The target is a DUF3830 family protein from Bacillota, possibly a single domain of it: MDTYILEFEKGGTFEVHFLEDQAPKTAAAFQKALPLEGGCLQARFSGDEFFFGAPVAVDDENRIPPYEGAIAFNCDPQWQAVCIYYGSTIESGGEYYNLFAEIRDNLEELHNVGLRIWKEGEEKVKFRKK

The starting design is a 69-residue helical minibinder: MTLEELEEEIEWFLRDARRAKKEGDGSRRQLELIKKALEFLATEFEDELEASGKISVDDVISEAEEIAR

Predicted structure:
């Protein structure tokens, strides 16, 4: 049984659970592409969200409303953004993205990471198999 | 999102991009992503930005292009 994590450069490590039933193709594509690295940027236009770019090409499988701990992928080739929701979600622009994974534990700590990115700017993250 | 939050978001993107270019650790992919985000904000919130008079849509687009150069 494999363990996947998001590991933030200023602290915080979170287990990632792929939604194999809801987004099997996206989960498989990301598992093949790992390890990935990115620079997390705030998405205040979408609420409590930050995102980083990942060169993964997939189509939408599971466009559902986000929630705290949700991980979605903006499949638009010009974006290719992994979106991480760390608190209150607000539907800016009216679009849902391809939800493929979630963080289930330490959500208060995840919220603190999100606030840190909001207050301090870009922070590097590693997405990898443990 | 309030107008104040929008203006702050744009300023943070610009600061992150300038830091990445200055320090030499910015990747072309990261700078292109910031450029895309700035272009999105300028397009989606054009009316709000123009009404405020503090940030010009044309200036944001010009800065985004400079970031990617």
């Amino acid at each position: 049984m494999d363990t996947y994590i998001l590991e933030f450069e200023k602290g915080g490590t979170f287990e990632v659970h792929f939604l194999e039933d809801q987004a099997p193709k996206t989960a498989a594509a990301f598992q093949k592409a790992l390890p990935l690295e990115g620079g997390c940027l705030q998405a205040r236009f979408s609420g409590d969200e930050f995102f980083f770019g990942a060169p993964v090409a997939v189509d939408d499988e599971n466009r559902i409303p986000p929630y705290e701990g949700a991980i979605a992928f903006n499949c638009d080739p010009q974006w290719q953004a992994v979106c991480i929701y760390y608190g209150s979600t607000i539907e800016s622009g009216g679009e849902y993205y391809n939800l493929f994974a979630e963080i289930r534990d330490n959500l208060e700590e995840l919220h603190n990471v999100g606030l840190r990115i909001w207050k301090e700017g870009e922070e590097k993250v590693k997405f990898r198999k443990k | 999102m309030t107008l104040e939050e929008l203006e702050e978001e744009i300023e943070w993107f610009l600061r992150d991009a300038r830091r990445a270019k200055k320090e030499g650790d910015g990747s072309r992919r990261q700078l292109e992503l910031i450029k895309k985000a700035l272009e999105f904000l300028a397009t989606e919130f054009e009316d709000e930005l123009e009404a405020s008079g503090k940030i010009s849509v044309d200036d944001v687009i010009s800065e985004a292009e400079e970031i990617a150069r």

The site on the target includes an aromatic group (Phe45, Phe51, Phe52 and Trp79), the stretch from Gly39 to Arg44, and a largely charged segment from Trp118 to Glu122. The binder faces it with its first two helices. None of these binders has been made or tested, so every structure and binding effect is a prediction.

Each step makes one mutation in the binder and compares the result with the reference, the best design up to that point.

## Step 1: position 32

How does Glu32 to Arg change affinity for the target? It probably leaves it unchanged. Neither side chain makes a lasting contact from this spot on helix 2, which may be why reversing the charge matters so little. The starting design remains the reference.

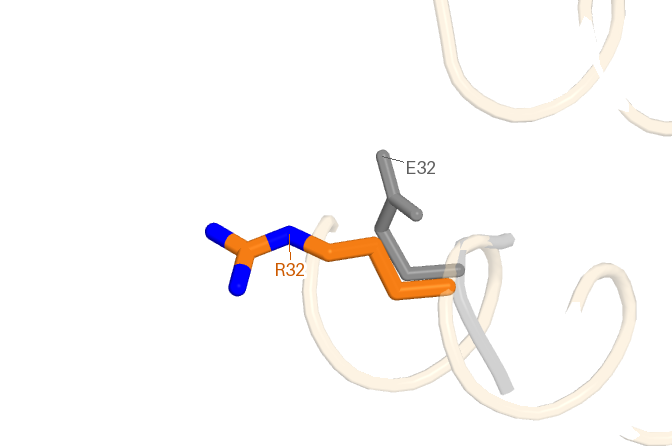
Glu32 to Arg, with the old side chain gray and the new one orange; target residues, blue in these close-ups, are too distant to appear here. Dashes in these pictures mark polar contacts in a single prediction; the text goes by what most predictions agree on, which may be fewer bonds.

## Step 2: position 29

Does the Arg29 to Glu variant bind more tightly than the reference? No, predicted binding is far weaker. Arg29, on helix 2, rests against the target's Pro55. The variant cannot be placed on the target with confidence, so there are no new contacts to explain the drop. Arg29 stays.

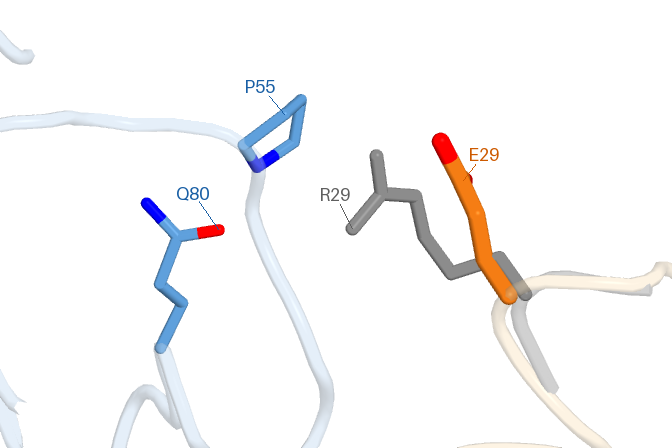
Arg29 to Glu, with the target's Pro55 and Gln80.

## Step 3: position 33

Is there any binding benefit from Leu33 to Met? None; it is predicted to be a large liability. Leu33 sits on helix 2 against the target's Leu41, Phe51, Phe52 and Trp79. Met keeps the aromatic partners but trades Leu41 for Gly53 and Ala81.

The binder's Lys36 also loses its hydrogen bond to the target's Gln78, and its Phe40 leaves Trp79, although its Arg19 gains a salt bridge to Glu122. Branched leucine probably fits this hollow better than longer, more flexible methionine, and it stays.

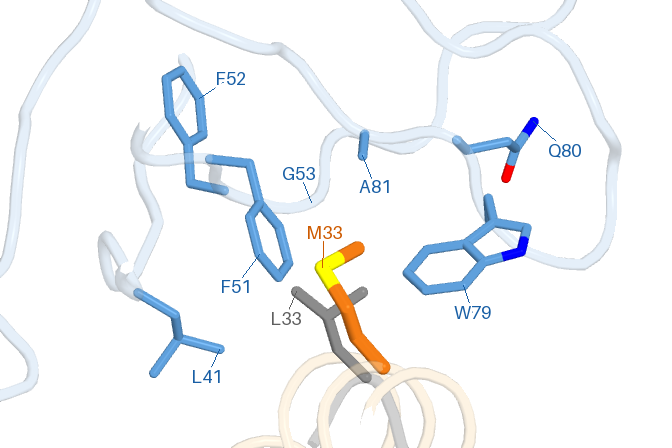
Leu33 to Met, with target residues including Leu41, Phe51, Phe52 and Trp79.

## Step 4: position 20

What does Ala20 to His do to affinity? It probably raises it. Ala20, on helix 1, has no stable partner, whereas His lies against the target's Glu122 and hydrogen bonds to it. The binder's Arg19 also forms a salt bridge with Glu122, while its Phe13 leaves the target's Phe51.

A hydrogen-bond donor long enough to reach this carboxylate is the likely source of the gain. The His20 variant becomes the reference.

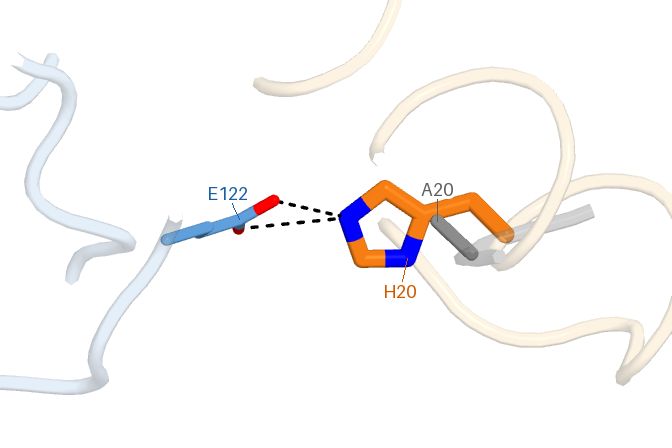
Ala20 to His, with the target's Glu122.

## Step 5: position 40

Does Phe40 to Ser give tighter binding than the new reference? No, binding is predicted to be weaker. Phe40, on helix 2, meets the target's Phe45 and Trp79, but Ser reaches only Trp79. A small polar group presumably cannot cover these rings as phenylalanine does. Phe40 stays.

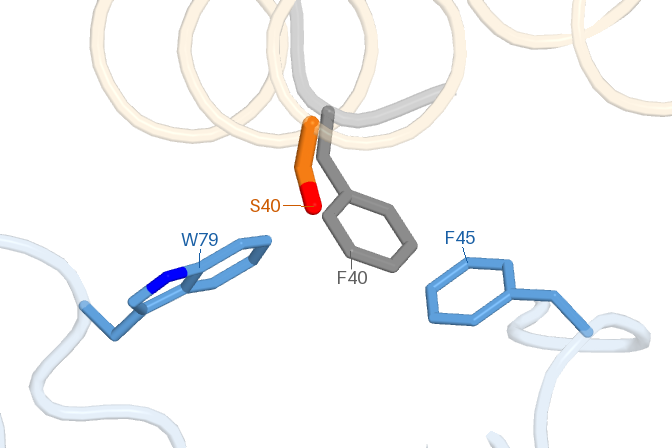
Phe40 to Ser, with the target's Phe45 and Trp79.

## Step 6: position 29

Does binding benefit from Arg29 to Trp? No, it is expected to suffer. In the current reference, Arg29 both touches the target's Pro55 and hydrogen bonds to its Gln80. Trp keeps only the Pro55 contact. A bulky, mostly nonpolar ring may be a poor match for this partly polar spot, and the mutation is dropped.

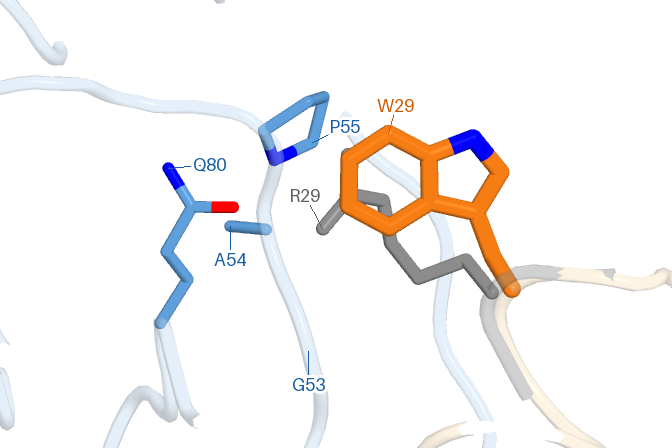
Arg29 to Trp, with the target's Gly53, Ala54, Pro55 and Gln80.

## Step 7: position 29

How does Arg29 to Val change affinity? It probably lowers it. Val gives up the target's Pro55 and Gln80 and touches Gly53 instead. Since a small hydrophobic residue also fares worse, bulk alone seems not to be the problem. The reference is unchanged.

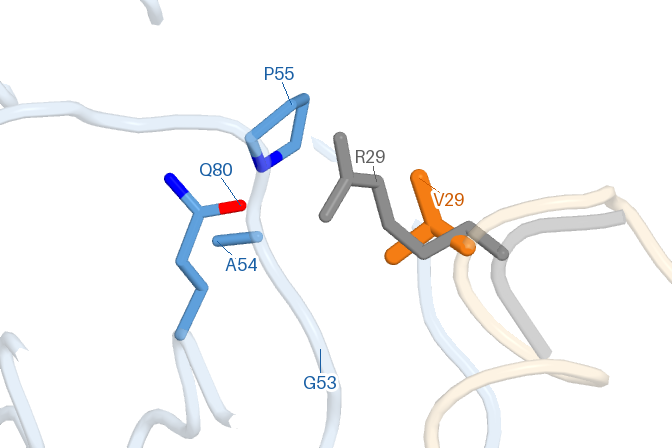
Arg29 to Val, with the target's Gly53, Ala54, Pro55 and Gln80.

## Step 8: position 37

Does the Ala37 to Leu variant bind more tightly? No, modelled binding is far weaker. Ala37, on helix 2, lies against the target's Trp79, and Leu extends to Phe45 and Phe51 as well. However, the binder's Leu33 loses the target's Phe52, and its Ile34 loses the target's Leu41, while Arg29 picks up Gly53.

The larger side chain probably crowds a close fit and shifts the helix, so added hydrophobic contact need not help. Ala37 stays.

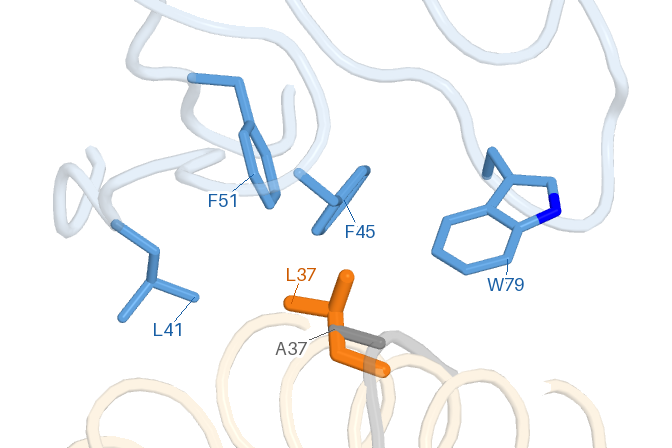
Ala37 to Leu, with the target's Leu41, Phe45, Phe51 and Trp79.

## Step 9: position 12

Is anything gained from Trp12 to Leu? Yes, there is a predicted binding benefit. Trp12, on helix 1, lies across the target's Lys119, Glu120 and Gly121, while Leu sits against Gln42. The binder's Phe13 now meets Gln42 too, its Glu5 makes a backbone hydrogen bond with Arg44, and its Arg15 bonds to the backbone of Glu120.

Removing the large ring may let the helix settle into a better position. This variant, carrying Leu12 and His20, becomes the reference.

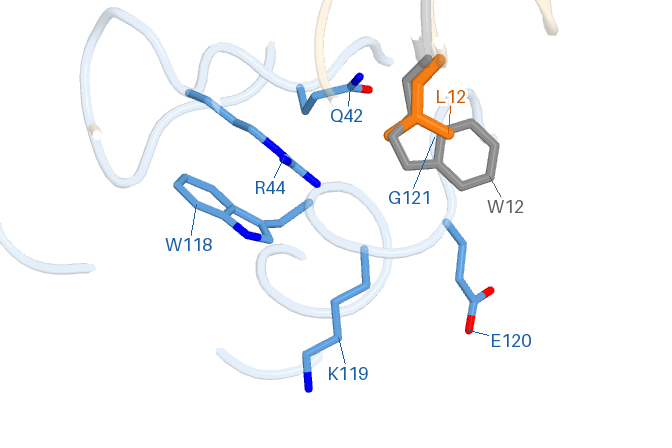
Trp12 to Leu, with target residues including Gln42, Lys119, Glu120 and Gly121.

## Step 10: position 16

How does Asp16 to Ile affect affinity? It probably lowers it. Asp16, on helix 1, hydrogen bonds to the backbone of the target's Glu122, despite sitting near that residue's negative charge. Ile removes the like-charge pairing and touches Gly121 and Glu122, but cannot make the bond.

The binder's Arg15 also loses its bond to the target's Glu120, and its Gln30 no longer nestles against Glu122, though its Glu9 gains a salt bridge to Arg44. The hydrogen bonds appear to outweigh the repulsion. Asp16 stays.

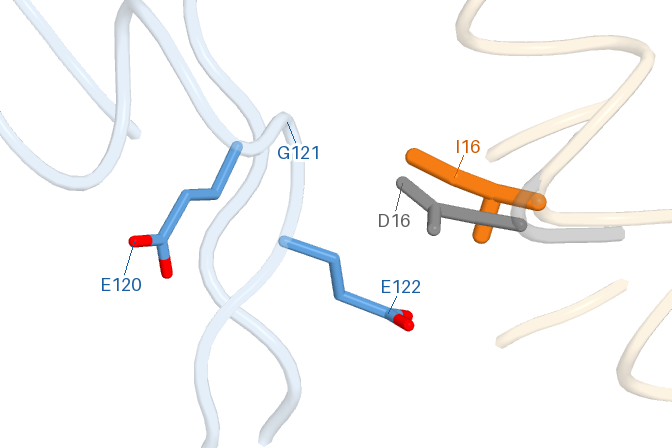
Asp16 to Ile, with the target's Glu120, Gly121 and Glu122.

## Step 11: position 29

Does Arg29 to Glu, made on the present reference, tighten binding? No, predicted binding is essentially unchanged. Glu lets go of the target's Pro55 and Gln80 and finds no lasting partner, while the binder's Phe45 meets the target's Phe45.

The same mutation was very costly in step 2. Perhaps Leu12 and His20 now hold the binder well enough to tolerate it. With no gain, Arg29 stays.

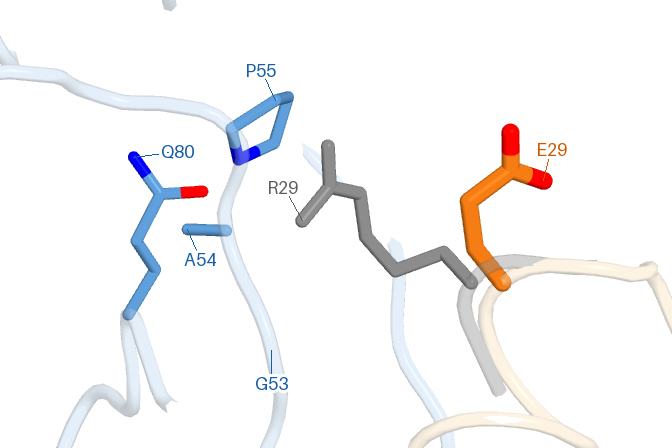
Arg29 to Glu, with the target's Gly53, Ala54, Pro55 and Gln80.

## Step 12: position 40

Is there any benefit from Phe40 to Gln? None; it is a predicted liability. Gln still reaches the target's Phe45 and Trp79, but the binder's Met1 and Glu9 slip off that Phe45, and Glu9 also leaves Gln42. New contacts from the binder's Leu12 and Phe45 do not make up the loss.

Taken with Ser, this suggests that the target's rings prefer a nonpolar partner, and that reach is not enough. Phe40 stays.

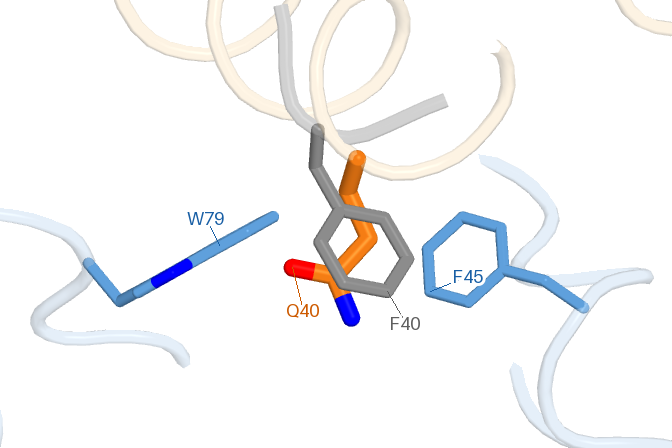
Phe40 to Gln, with the target's Phe45 and Trp79.

## Step 13: position 68

How does Ala68 to Val change affinity? It probably makes no difference. The position is on helix 3, where neither residue has a persistent contact with the target. The reference stands.

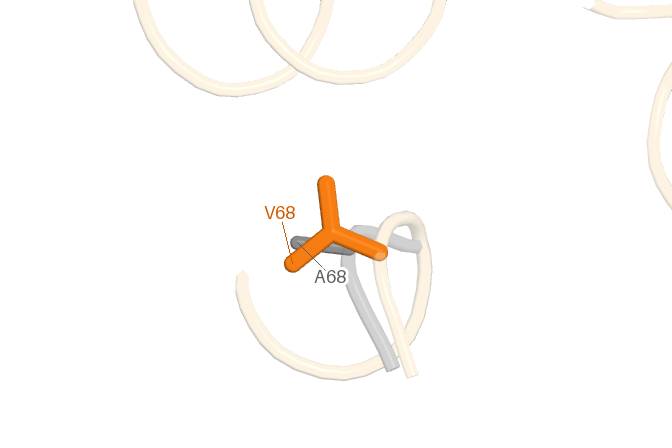
Ala68 to Val, with no target residue near enough to be drawn.

## Step 14: position 34

Does the Ile34 to Val variant bind more tightly? No, computed binding is about the same. Both residues touch the target's Leu41 from helix 2, so the extra carbon of Ile seems dispensable. Elsewhere, the binder's Glu9 exchanges the target's Gln42 and Phe45 for a salt bridge with Arg44, and its Phe13 leaves Gln42. Ile34 is retained.

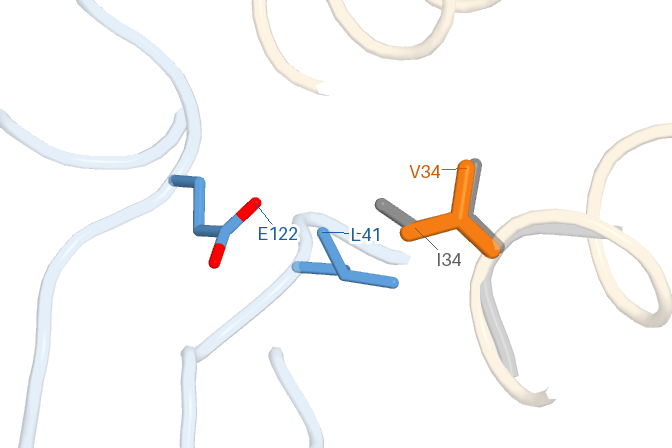
Ile34 to Val, with the target's Leu41 and Glu122.

## Step 15: position 9

Does Glu9 to Arg help binding? No, it is predicted to do considerable harm. Glu9, on helix 1, sits against the target's Gln42, Arg44 and Phe45 and hydrogen bonds to the Arg44 backbone. Arg keeps that bond but loses Gln42 and Phe45.

The binder's Met1 leaves the target and its Glu5 loses the bond to Arg44, while its Leu12 and Phe13 move against Arg44. Placing a positive charge beside the target's arginine probably unsettles this end of the helix. Glu9 stays.

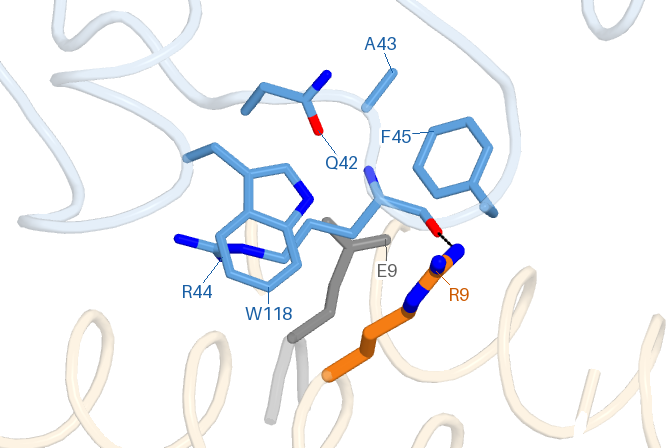
Glu9 to Arg, with target residues including Gln42, Arg44 and Phe45.

## Step 16: position 30

What does Gln30 to Thr do to affinity? It probably leaves it unchanged. Gln30, on helix 2, hydrogen bonds to the target's Glu122 and the backbone of Gly39. The shorter Thr gives up both and touches the target's Leu41.

The binder's Leu12 and Arg29 gain contacts, while its Leu33 and Phe40 lose some. The shifts may offset each other, or the hydrogen bonds may add little. Gln30 is kept.

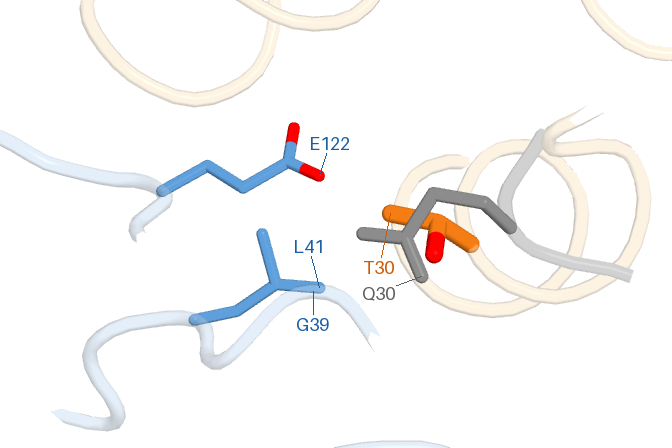
Gln30 to Thr, with the target's Gly39, Leu41 and Glu122.

## Step 17: position 29

Does the Arg29 to Tyr variant bind more tightly than the reference? No, binding is expected to be weaker. Tyr leaves the target's Pro55 for Gly53 and Ala54, and makes backbone hydrogen bonds with Ala54 and Gln80.

These contacts look reasonable and do not explain the loss. Since Trp, Val and Tyr all fall short while Glu can be tolerated, the position may favor flexible, water-loving side chains. Arg29 stays.

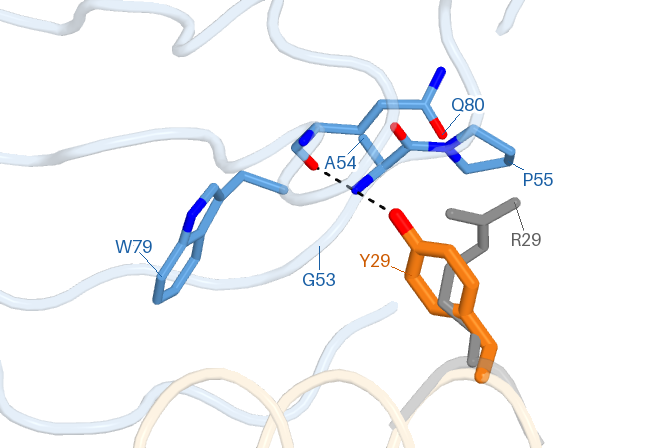
Arg29 to Tyr, with target residues including Gly53, Ala54, Pro55 and Gln80.

## Step 18: position 8

Is there any binding benefit from Glu8 to Gln? None; a loss is predicted. Glu8, on helix 1, forms a salt bridge with the target's Arg44, whereas Gln bonds to the backbone of Trp118. The binder's Glu5 takes up a salt bridge with Arg44 but loses its backbone bond there. Glu and Gln are nearly the same size, so the missing charge is the likely cause. Glu8 stays.

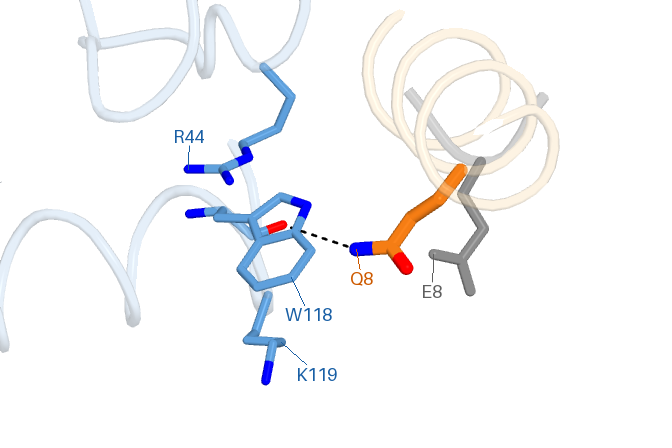
Glu8 to Gln, with the target's Arg44, Trp118 and Lys119.

## Step 19: position 9

How does Glu9 to His change affinity? It probably lowers it. His hydrogen bonds to the target's Arg44 and touches Trp118, but gives up Gln42 and Phe45. As with Arg, the binder's Met1 and Glu5 lose their hold on Arg44, and new contacts from its Phe13, Leu41 and Phe45 do not compensate.

The milder loss fits the idea that this spot prefers a negative charge, with a neutral residue less harmful than a positive one. Glu9 stays.

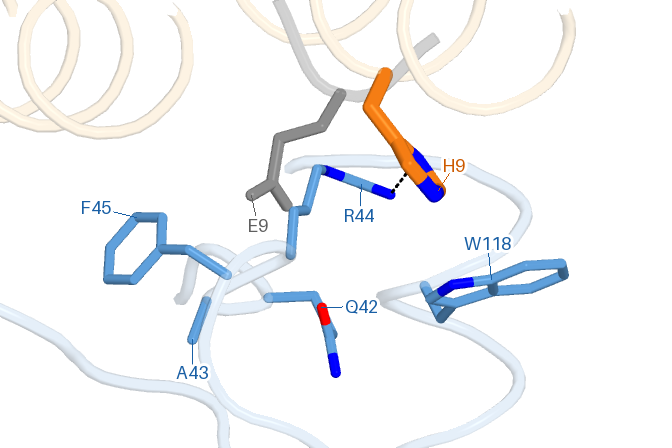
Glu9 to His, with target residues including Gln42, Arg44, Phe45 and Trp118.

## The resulting design

The best design overall carries Trp12 to Leu and Ala20 to His: MTLEELEEEIELFLRDARRHKKEGDGSRRQLELIKKALEFLATEFEDELEASGKISVDDVISEAEEIAR

It is predicted to bind far better than the starting design, and its interface is modelled with confidence.

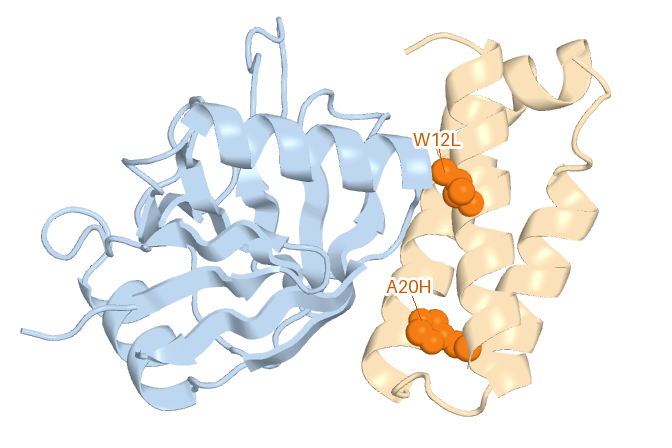
The final complex, with the target pale blue, the binder pale orange and the changed side chains, Leu12 and His20, as orange spheres.

## What this target wants

On helix 2, the predictions favor a closely fitted nonpolar face against the target's aromatic group: leucine at 33, a small alanine at 37 and phenylalanine at 40. They disfavor Met at 33, extra bulk at 37 and polar residues at 40.

On helix 1, they favor glutamates at 8 and 9 beside the target's Arg44, and especially disfavor a positive charge at 9. Leucine suits position 12 better than tryptophan. The target's Glu122 is best served by a hydrogen-bonding residue such as Asp at 16 and a donor such as His at 20.

At binder position 29, the predictions favor Arg over aromatic or hydrophobic residues, and the cost of Glu depends on the rest of the design. Positions 30 and 34 accept Thr and Val respectively, and the mutations at 32 and 68, which make no lasting contact with the target, have little predicted effect.